Nanobody edits against a YdhG-like domain protein

The target is the YdhG-like domain-containing protein from Bacteroidota.

Target sequence: MAELKTKPENVDIKAFIDALPDEQRDDCNYLLKTMQKITGEKPEFWTGGMIGFGRYTYQGKTCSGEWFPLGFSPRKNYLSIYLLGYIDESDPLLTNLGKFKAGKGCLNIKRLSDIDKPVLEQIIKNNNKK

Starting nanobody, numbered, like the target, sequentially along the chain: EVQLQASGGGFVQPGGSLRLSCAASGSTDSINLVGWFRQAPGKEREFVSAIGWGVGDYSYYADSVKGRFTISRDNSKNTVYLQMNSLRAEDTATYYCAPSFGGDRPSRFDYWGQGTQVTVSS

Predicted complex (target, then binder):
Amino acid sequence: MAELKTKPENVDIKAFIDALPDEQRDDCNYLLKTMQKITGEKPEFWTGGMIGFGRYTYQGKTCSGEWFPLGFSPRKNYLSIYLLGYIDESDPLLTNLGKFKAGKGCLNIKRLSDIDKPVLEQIIKNNNKK
Amino acid sequence: EVQLQASGGGFVQPGGSLRLSCAASGSTDSINLVGWFRQAPGKEREFVSAIGWGVGDYSYYADSVKGRFTISRDNSKNTVYLQMNSLRAEDTATYYCAPSFGGDRPSRFDYWGQGTQVTVSS
């Protein structure tokens, strides 16, 4: 029976980020350094084109392997920041974050200049303690 | 909320081709991957192919379909396609598309809609 195995991939993260448009490149470099500093985890490139910090294992019906508890990916016109668990928009940190859209397990941000970086850093720190 | 609708199934002779569509609506910016899965009568669901929604070209295939099936996406239509060539009798199944999400078990393809039937018979 076939299943999708999720895992870290051997992709040059610096090259991937360097190929982005300037504004996305700067924002992604910030997230890369900040998430690595807060978590102490080396950034890894993951199945589906995402950059993650840390690992855990899981077993599903049609998909299994390893995944990450914290990460981000650039999208065409925004950045996705991936967190553990449901996004509670009533959280005081999120009400003070700035301009974002909540998705399932993610915060979608057009540019980091639209949000309060210290608040984002505290959100990442709180996610890391989970 | 995200909704995915699979379509494009039909009857085809061995060696033939079909293209399946998976139209996404709702909060599609939460999607990390879209996967195609299939289930034949009396068998368990199995992975067919998946594509990433981030930047870059990240497509994945089960060994049984590599070289015959091609997954692609059209971002302007929020639609994922599965081009199925050189179809075989063993490809007969109901085909489903499903999303995966963010950092909390995002490769969990648990939110299935209606499937589309593909029947390959001589």

Every structure and every binding effect described here is a computational prediction; no laboratory measurement went into any of it.

1. What happens when p.Asn32Ala trims a polar side chain in CDR1 of the starting design, the first template? Result: computed binding hardly changes, and the template stays as it is. Asn32 packs against the target's Met50, and Ala32 still does. Alanine is small and nonpolar, which probably suits a methionine neighbor well enough. Elsewhere, the backbone of the binder's Asp104 gains a hydrogen bond to the target's Trp67, and the binder's Arg105 now packs against the target's Tyr58.

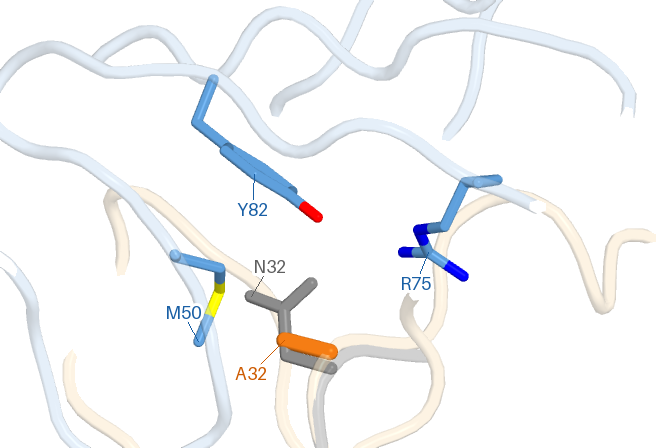
The p.Asn32Ala edit, with the old side chain in gray, the new one in orange and the target's Met50, Arg75 and Tyr82 in blue. The close-ups each come from a single predicted structure, whose polar contacts are dashed; some don't hold up in repeat predictions, and the text doesn't count them.

2. What does p.Gly103Asp do, placing a negative charge in CDR3? Result: computed binding goes up, and the variant becomes the new template. Gly103 makes only faint contacts with the target, while Asp103 packs against the target's Lys104, where opposite charges probably help. The whole pose shifts too. The binder's Asp29 gains a hydrogen bond to the target's Asn77, and its Asn32 gains one to the backbone of Gly48. Asn32 gives up Met50 in exchange, and Ile31 loses its backbone hydrogen bond to the target's Arg75.

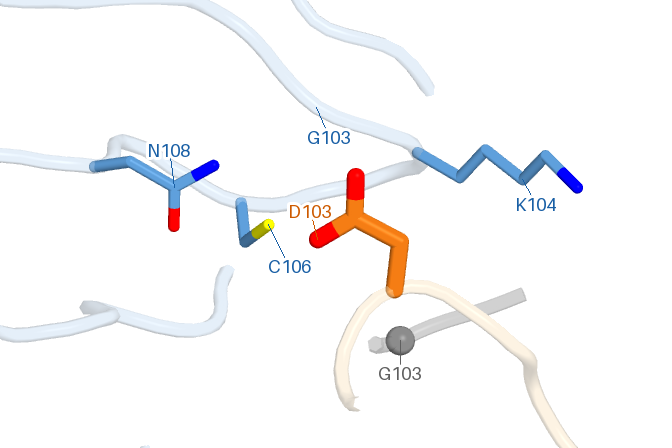
The p.Gly103Asp edit near the target's Gly103, Lys104, Cys106 and Asn108, with the old binder laid onto the new pose.

3. How does CDR2 respond to p.Ala50Leu and p.Tyr58Phe together, one edit adding bulk and the other removing a hydroxyl? Result: computed binding goes down sharply, and the template is kept. In the template, Tyr58 packs against the target's Phe16, Gly48 and Gly49 and hydrogen-bonds to the backbone of Gly48; Ala50 only grazes the target's Leu4. The variant has no reliably predicted pose, so its new contacts can't be read. Phenylalanine keeps the ring but can't make the side-chain hydrogen bond, which may be part of the cost. The larger Leu50 could equally be to blame.

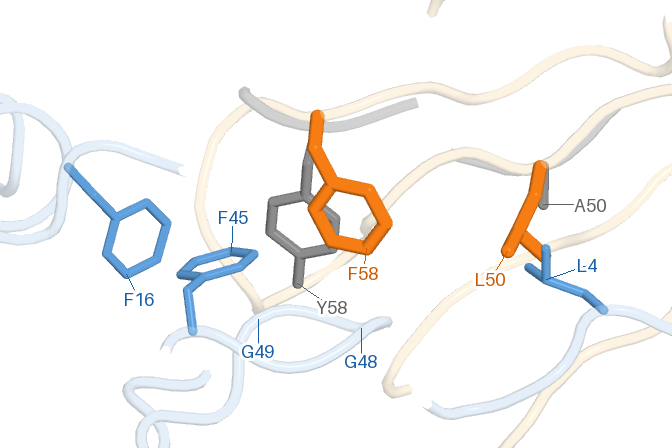
The p.Tyr58Phe and p.Ala50Leu edits beside the target's Leu4, Phe16, Phe45, Gly48 and Gly49, laid onto the earlier pose.

4. Can CDR3 take p.Gly102Asp and p.Ser107Leu, a new charge and a new greasy side chain? Result: computed binding goes down, so the template stands. On paper the contacts look richer. Asp102 forms a salt bridge with the target's Arg75 and a hydrogen bond to Tyr78, and residue 102 keeps its backbone hydrogen bond to Tyr82. Leu107 packs against the target's Leu4, where Ser107 had only brushed Thr6. The contacts don't explain the drop, and the pair leaves open which edit causes it.

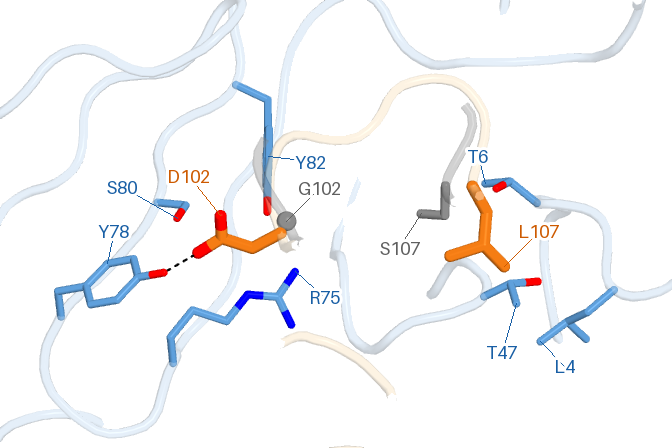
The p.Gly102Asp and p.Ser107Leu edits near the target's Leu4, Thr6, Thr47, Arg75, Tyr78, Ser80 and Tyr82.

5. What if two glycines gain side chains at once, through p.Gly56Asp in CDR2 and p.Gly102Tyr in CDR3? Result: computed binding falls by a large margin, and the template is unchanged. Gly56 sits lightly by the target's Phe16 and Leu20, while the backbone of Gly102 hydrogen-bonds to Tyr82. No dependable pose is predicted for the variant, so the fate of these contacts is unknown. A charge beside two nonpolar residues and a bulky ring in place of a glycine are both plausible problems, but the test can't separate them.

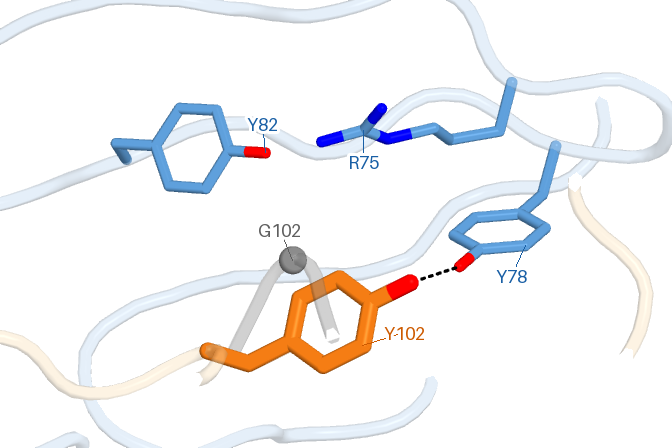
The p.Gly102Tyr edit near the target's Arg75, Tyr78 and Tyr82.

6. How do p.Phe101Leu and p.Asp103Gly, both in CDR3, affect the template? Result: computed binding drops, and neither edit is carried forward. Residue 101 has no steady contact with the target before or after. At 103, the packing against the target's Lys104 gives way to a backbone hydrogen bond to Trp67. The pose also shifts: the binder's Asp29 loses its hydrogen bond to Asn77, and Asn32 loses the one to the backbone of Gly48 while packing on Met50 again. Losing the negative charge near Lys104 may contribute, though the paired edit clouds the picture.

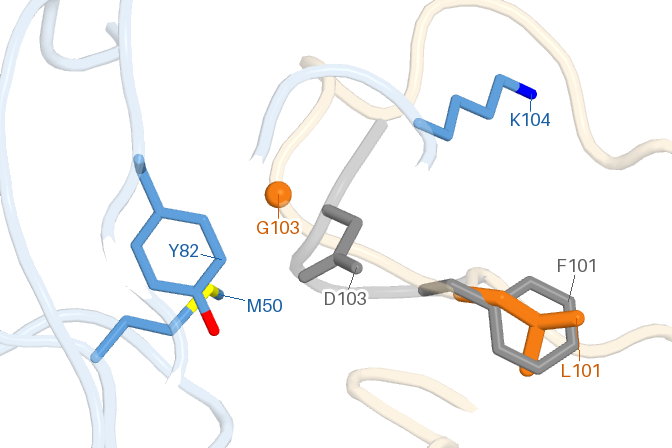
The p.Asp103Gly and p.Phe101Leu edits near the target's Met50, Tyr82 and Lys104, with the old binder laid onto the new pose.

7. What do p.Ser30Leu in CDR1 and p.Asp103Ser in CDR3 do together? Result: the variant loses computed binding, and the template remains. Leu30 packs against the target's Tyr78, which Ser30 only grazed. Ser103 packs against Tyr82 instead of Lys104, and the backbone of the binder's Gly102 loses its hydrogen bond to that same Tyr82. Serine carries no charge to offer Lys104, a possible reason for the loss. Still, the contribution of Leu30 can't be separated out.

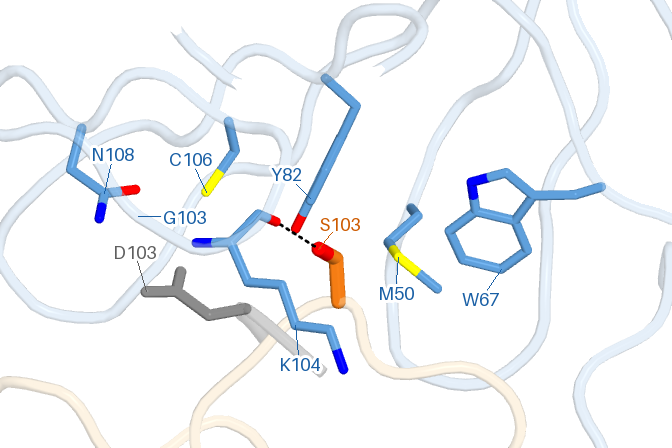
The p.Asp103Ser edit near the target's Met50, Trp67, Tyr82, Gly103, Lys104, Cys106 and Asn108.

8. Does the template change with p.Ser30Arg in CDR1 and p.Val55Pro in CDR2? Result: computed binding goes up, and both edits enter the new template. Arg30 touches the target's Tyr78 as lightly as Ser30 did. The clearer change is at 55: Val55 packs against Arg75 alone, whereas Pro55 packs against Leu20, Pro74 and Arg75. The added nonpolar contact is a likely help, but no variant here tests either edit by itself. The binder's Pro106 also comes to pack against the target's Tyr58.

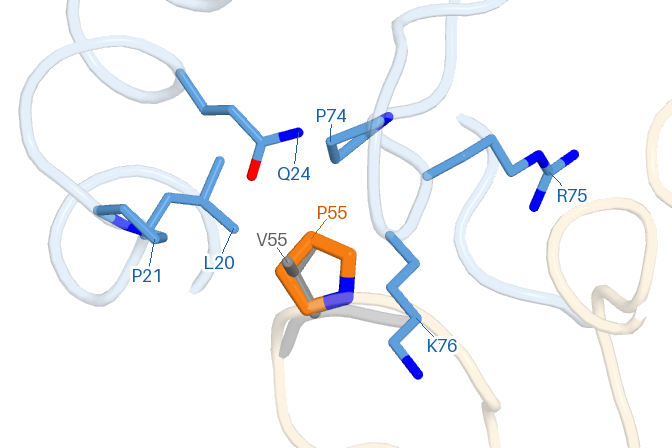
The p.Val55Pro edit near the target's Leu20, Pro21, Gln24, Pro74, Arg75 and Lys76.

9. What does p.Asp103Gly do when it is the only edit to this new template? Result: computed binding goes down sharply, and Asp103 stays. In the template, Asp103 packs against the target's own Gly103. The variant has no trustworthy pose, so there are no new contacts to compare. With a single edit, the loss can be assigned to removing this side chain in this template, but the contacts don't show why it is so large.

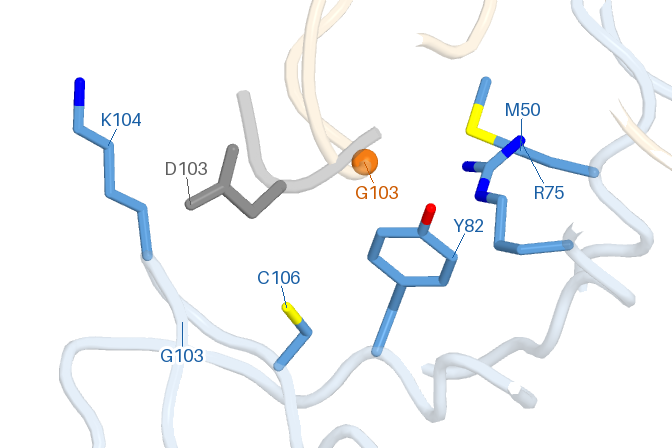
The p.Asp103Gly edit near the target's Met50, Arg75, Tyr82, Gly103, Lys104 and Cys106, laid onto the earlier pose.

10. And if p.Asp103Gly comes with p.Ser107Leu, also in CDR3? Result: computed binding rises, and the pair joins the template. Gly103 now lies lightly against the target's Met50, Trp67 and Tyr82. Leu107 packs against Leu4, where Ser107 had only faint contacts with Thr6 and Met50. The gain comes despite lost hydrogen bonds from the binder's Gly102 and Arg105. Since p.Asp103Gly alone lowers computed binding, Leu107 makes the difference alongside Gly103, probably through nonpolar contact with Leu4. Leu107 alone, with Asp103 kept, isn't tested on this template.

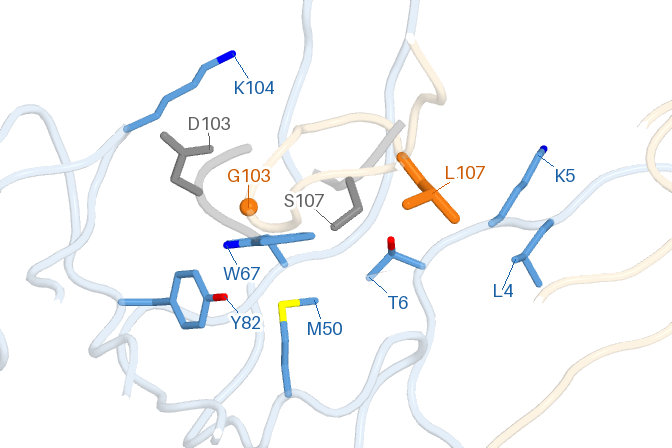
The p.Ser107Leu and p.Asp103Gly edits near the target's Leu4, Lys5, Thr6, Met50, Trp67, Tyr82 and Lys104.

11. What follows from p.Pro55Val in CDR2 and p.Leu107Gly in CDR3? Result: there is a steep fall in computed binding, and the template keeps Pro55 and Leu107. Val55 holds on to the target's Arg75 but loses Leu20 and Pro74. Gly107 swaps side-chain packing on Leu4 for a hydrogen bond between the two backbones. Both edits give up nonpolar contact, which probably accounts for some of the loss, in shares that can't be assigned.

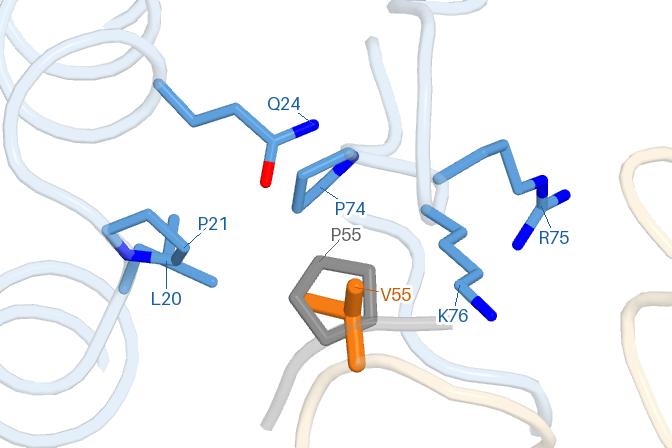
The p.Pro55Val edit near the target's Leu20, Pro21, Gln24, Pro74, Arg75 and Lys76.

12. How do p.Asn32His in CDR1 and p.Pro106Leu in CDR3 fare? Result: computed binding stays about level, and the template isn't replaced. His32 keeps the hydrogen bonds to the target's Arg75 and to the backbone of Gly48, and adds packing on Gly48 and Met50. Histidine is also polar, so it can plausibly stand in for asparagine. Residue 106 moves from the target's Cys63 to Lys5. Among the losses, the binder's Phe47 leaves Glu3 and its Tyr58 leaves Phe45.

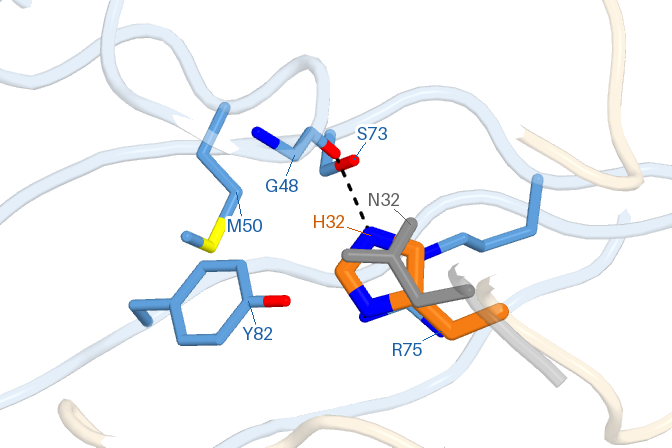
The p.Asn32His edit near the target's Gly48, Met50, Ser73, Arg75 and Tyr82.

13. What happens to CDR2 with p.Gly54Ala and p.Tyr58Ser? Result: computed binding goes down, and the template stays put. Tyr58 packs against the target's Phe16, Phe45, Gly48 and Gly49 and hydrogen-bonds to the backbone of Gly48. Ser58 keeps none of this and only grazes Glu9. Serine has no aromatic ring to cover that patch, a likely cause of the loss. Position 54 has faint contacts before and after, so its share is unclear.

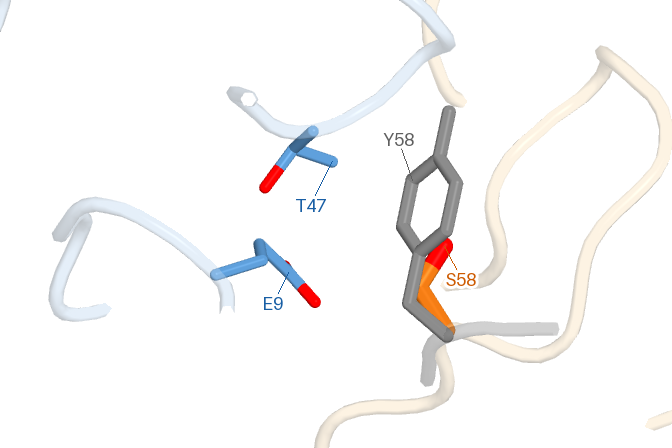
The p.Tyr58Ser edit near the target's Glu9 and Thr47, with the old binder laid onto the new pose.

14. Can CDR3 carry two new charges, p.Phe101Glu and p.Gly103Arg? Result: computed binding goes down by a wide margin, and neither is kept. Glu101 touches the target's Arg75 as faintly as Phe101 did. Gly103 lies lightly by Met50, Trp67 and Tyr82, but Arg103 sits near Arg75 instead. Two positive charges close together may repel, though the effect of Glu101 isn't isolated.

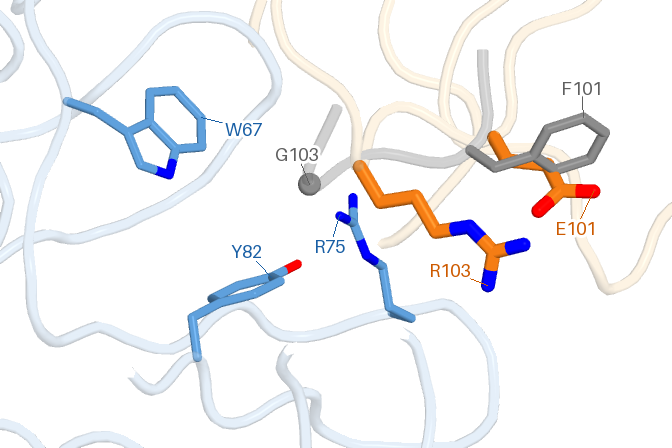
The p.Gly103Arg and p.Phe101Glu edits near the target's Trp67, Arg75 and Tyr82.

15. What does p.Arg30Asn, a single edit in CDR1, change? Result: computed binding goes down, so Arg30 remains in the template. Arg30 makes only slight contact with the target's Arg75 and Tyr78, while Asn30 gains a hydrogen bond to Asn108. Meanwhile, the binder's Pro55 loses its packing on Leu20. That lost nonpolar contact may matter, but the contacts as a whole don't settle why the arginine is preferred.

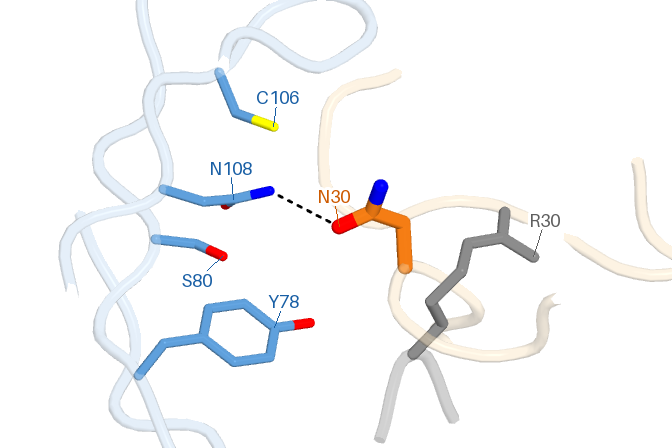
The p.Arg30Asn edit near the target's Tyr78, Ser80, Cys106 and Asn108.

16. Does the template accept p.Arg30Gln in CDR1 with p.Pro106Met in CDR3? Result: no, computed binding goes down sharply. Gln30 packs against the target's Tyr78, a firmer contact than Arg30 makes, and Met106 trades Cys63 for Tyr58. Neither change looks damaging on its face, so the contacts don't explain the fall, and the two edits can't be told apart.

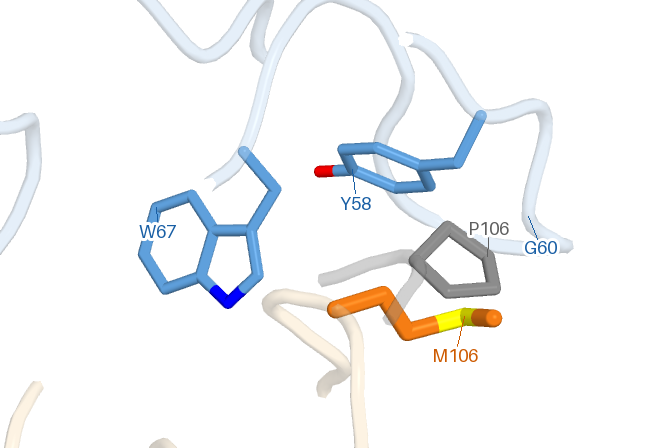
The p.Pro106Met edit near the target's Tyr58, Gly60 and Trp67, with the old binder laid onto the new pose.

17. What if p.Arg105Glu reverses a charge in CDR3 while p.Phe109Met replaces a ring? Result: computed binding drops steeply, and the template holds. Arg105 hydrogen-bonds to the target's Tyr56 and packs against Tyr58 and Trp67; Glu105 barely reaches Trp67. The shorter, oppositely charged side chain is a likely culprit. Residue 109 only skims the target's Leu4 either way. The binder's Tyr60 also loses its hydrogen bond to Glu9.

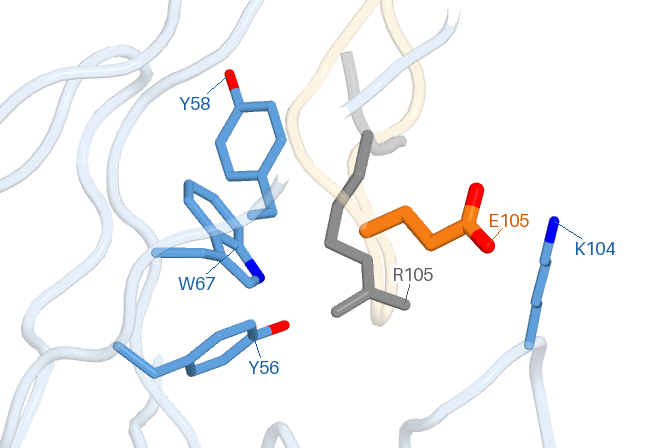
The p.Arg105Glu edit near the target's Tyr56, Tyr58, Trp67 and Lys104.

The best design overall is the template set by the tenth variant. It differs from the starting nanobody by p.Ser30Arg, p.Val55Pro and p.Ser107Leu, with position 103 back to glycine, and its computed binding is far above the start.

Final design: EVQLQASGGGFVQPGGSLRLSCAASGSTDRINLVGWFRQAPGKEREFVSAIGWGPGDYSYYADSVKGRFTISRDNSKNTVYLQMNSLRAEDTATYYCAPSFGGDRPLRFDYWGQGTQVTVSS

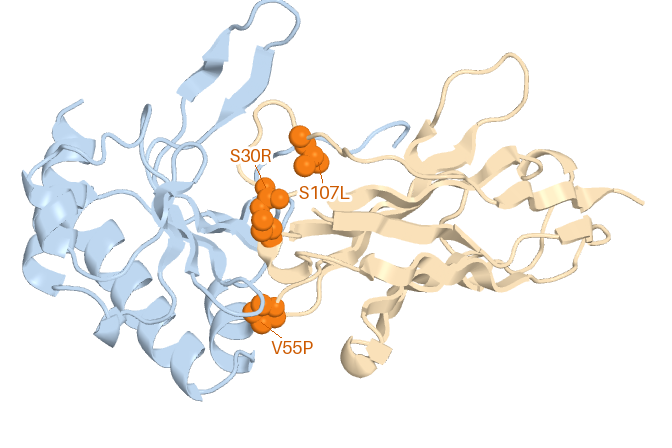
The whole final complex, with the target in pale blue, the binder in pale orange and the side chains that differ from the start as orange spheres.

What this target wants from a binder

The predictions favor an aromatic side chain with a hydroxyl at binder position 58, where tyrosine covers the target's Phe16, Phe45, Gly48 and Gly49. Phenylalanine and serine both come with losses, though each arrives with a second edit. They also favor compact nonpolar side chains at two places: proline at 55, against Leu20 and Pro74, and leucine at 107, against Leu4. Leucine's benefit depends on its surroundings, since it appears in both a losing and a winning pair.

At 105, the predictions favor a long, positively charged arginine beside Tyr56, Tyr58 and Trp67, and a negative charge there is best avoided. Position 32 is forgiving: alanine is tolerated in the starting design, and histidine, paired with another edit, in the final one. Arginine is favored at 30 for reasons the contacts leave open.

Position 103 depends on its partners. Aspartate helps at first, yet glycine does better once Leu107 is present, and arginine near the target's Arg75 looks risky. Side chains at 102 appear only in losing pairs, so glycine is the cautious choice.

The broader lesson is that more contacts don't guarantee stronger predicted binding, and an edit's value can change with the residues around it.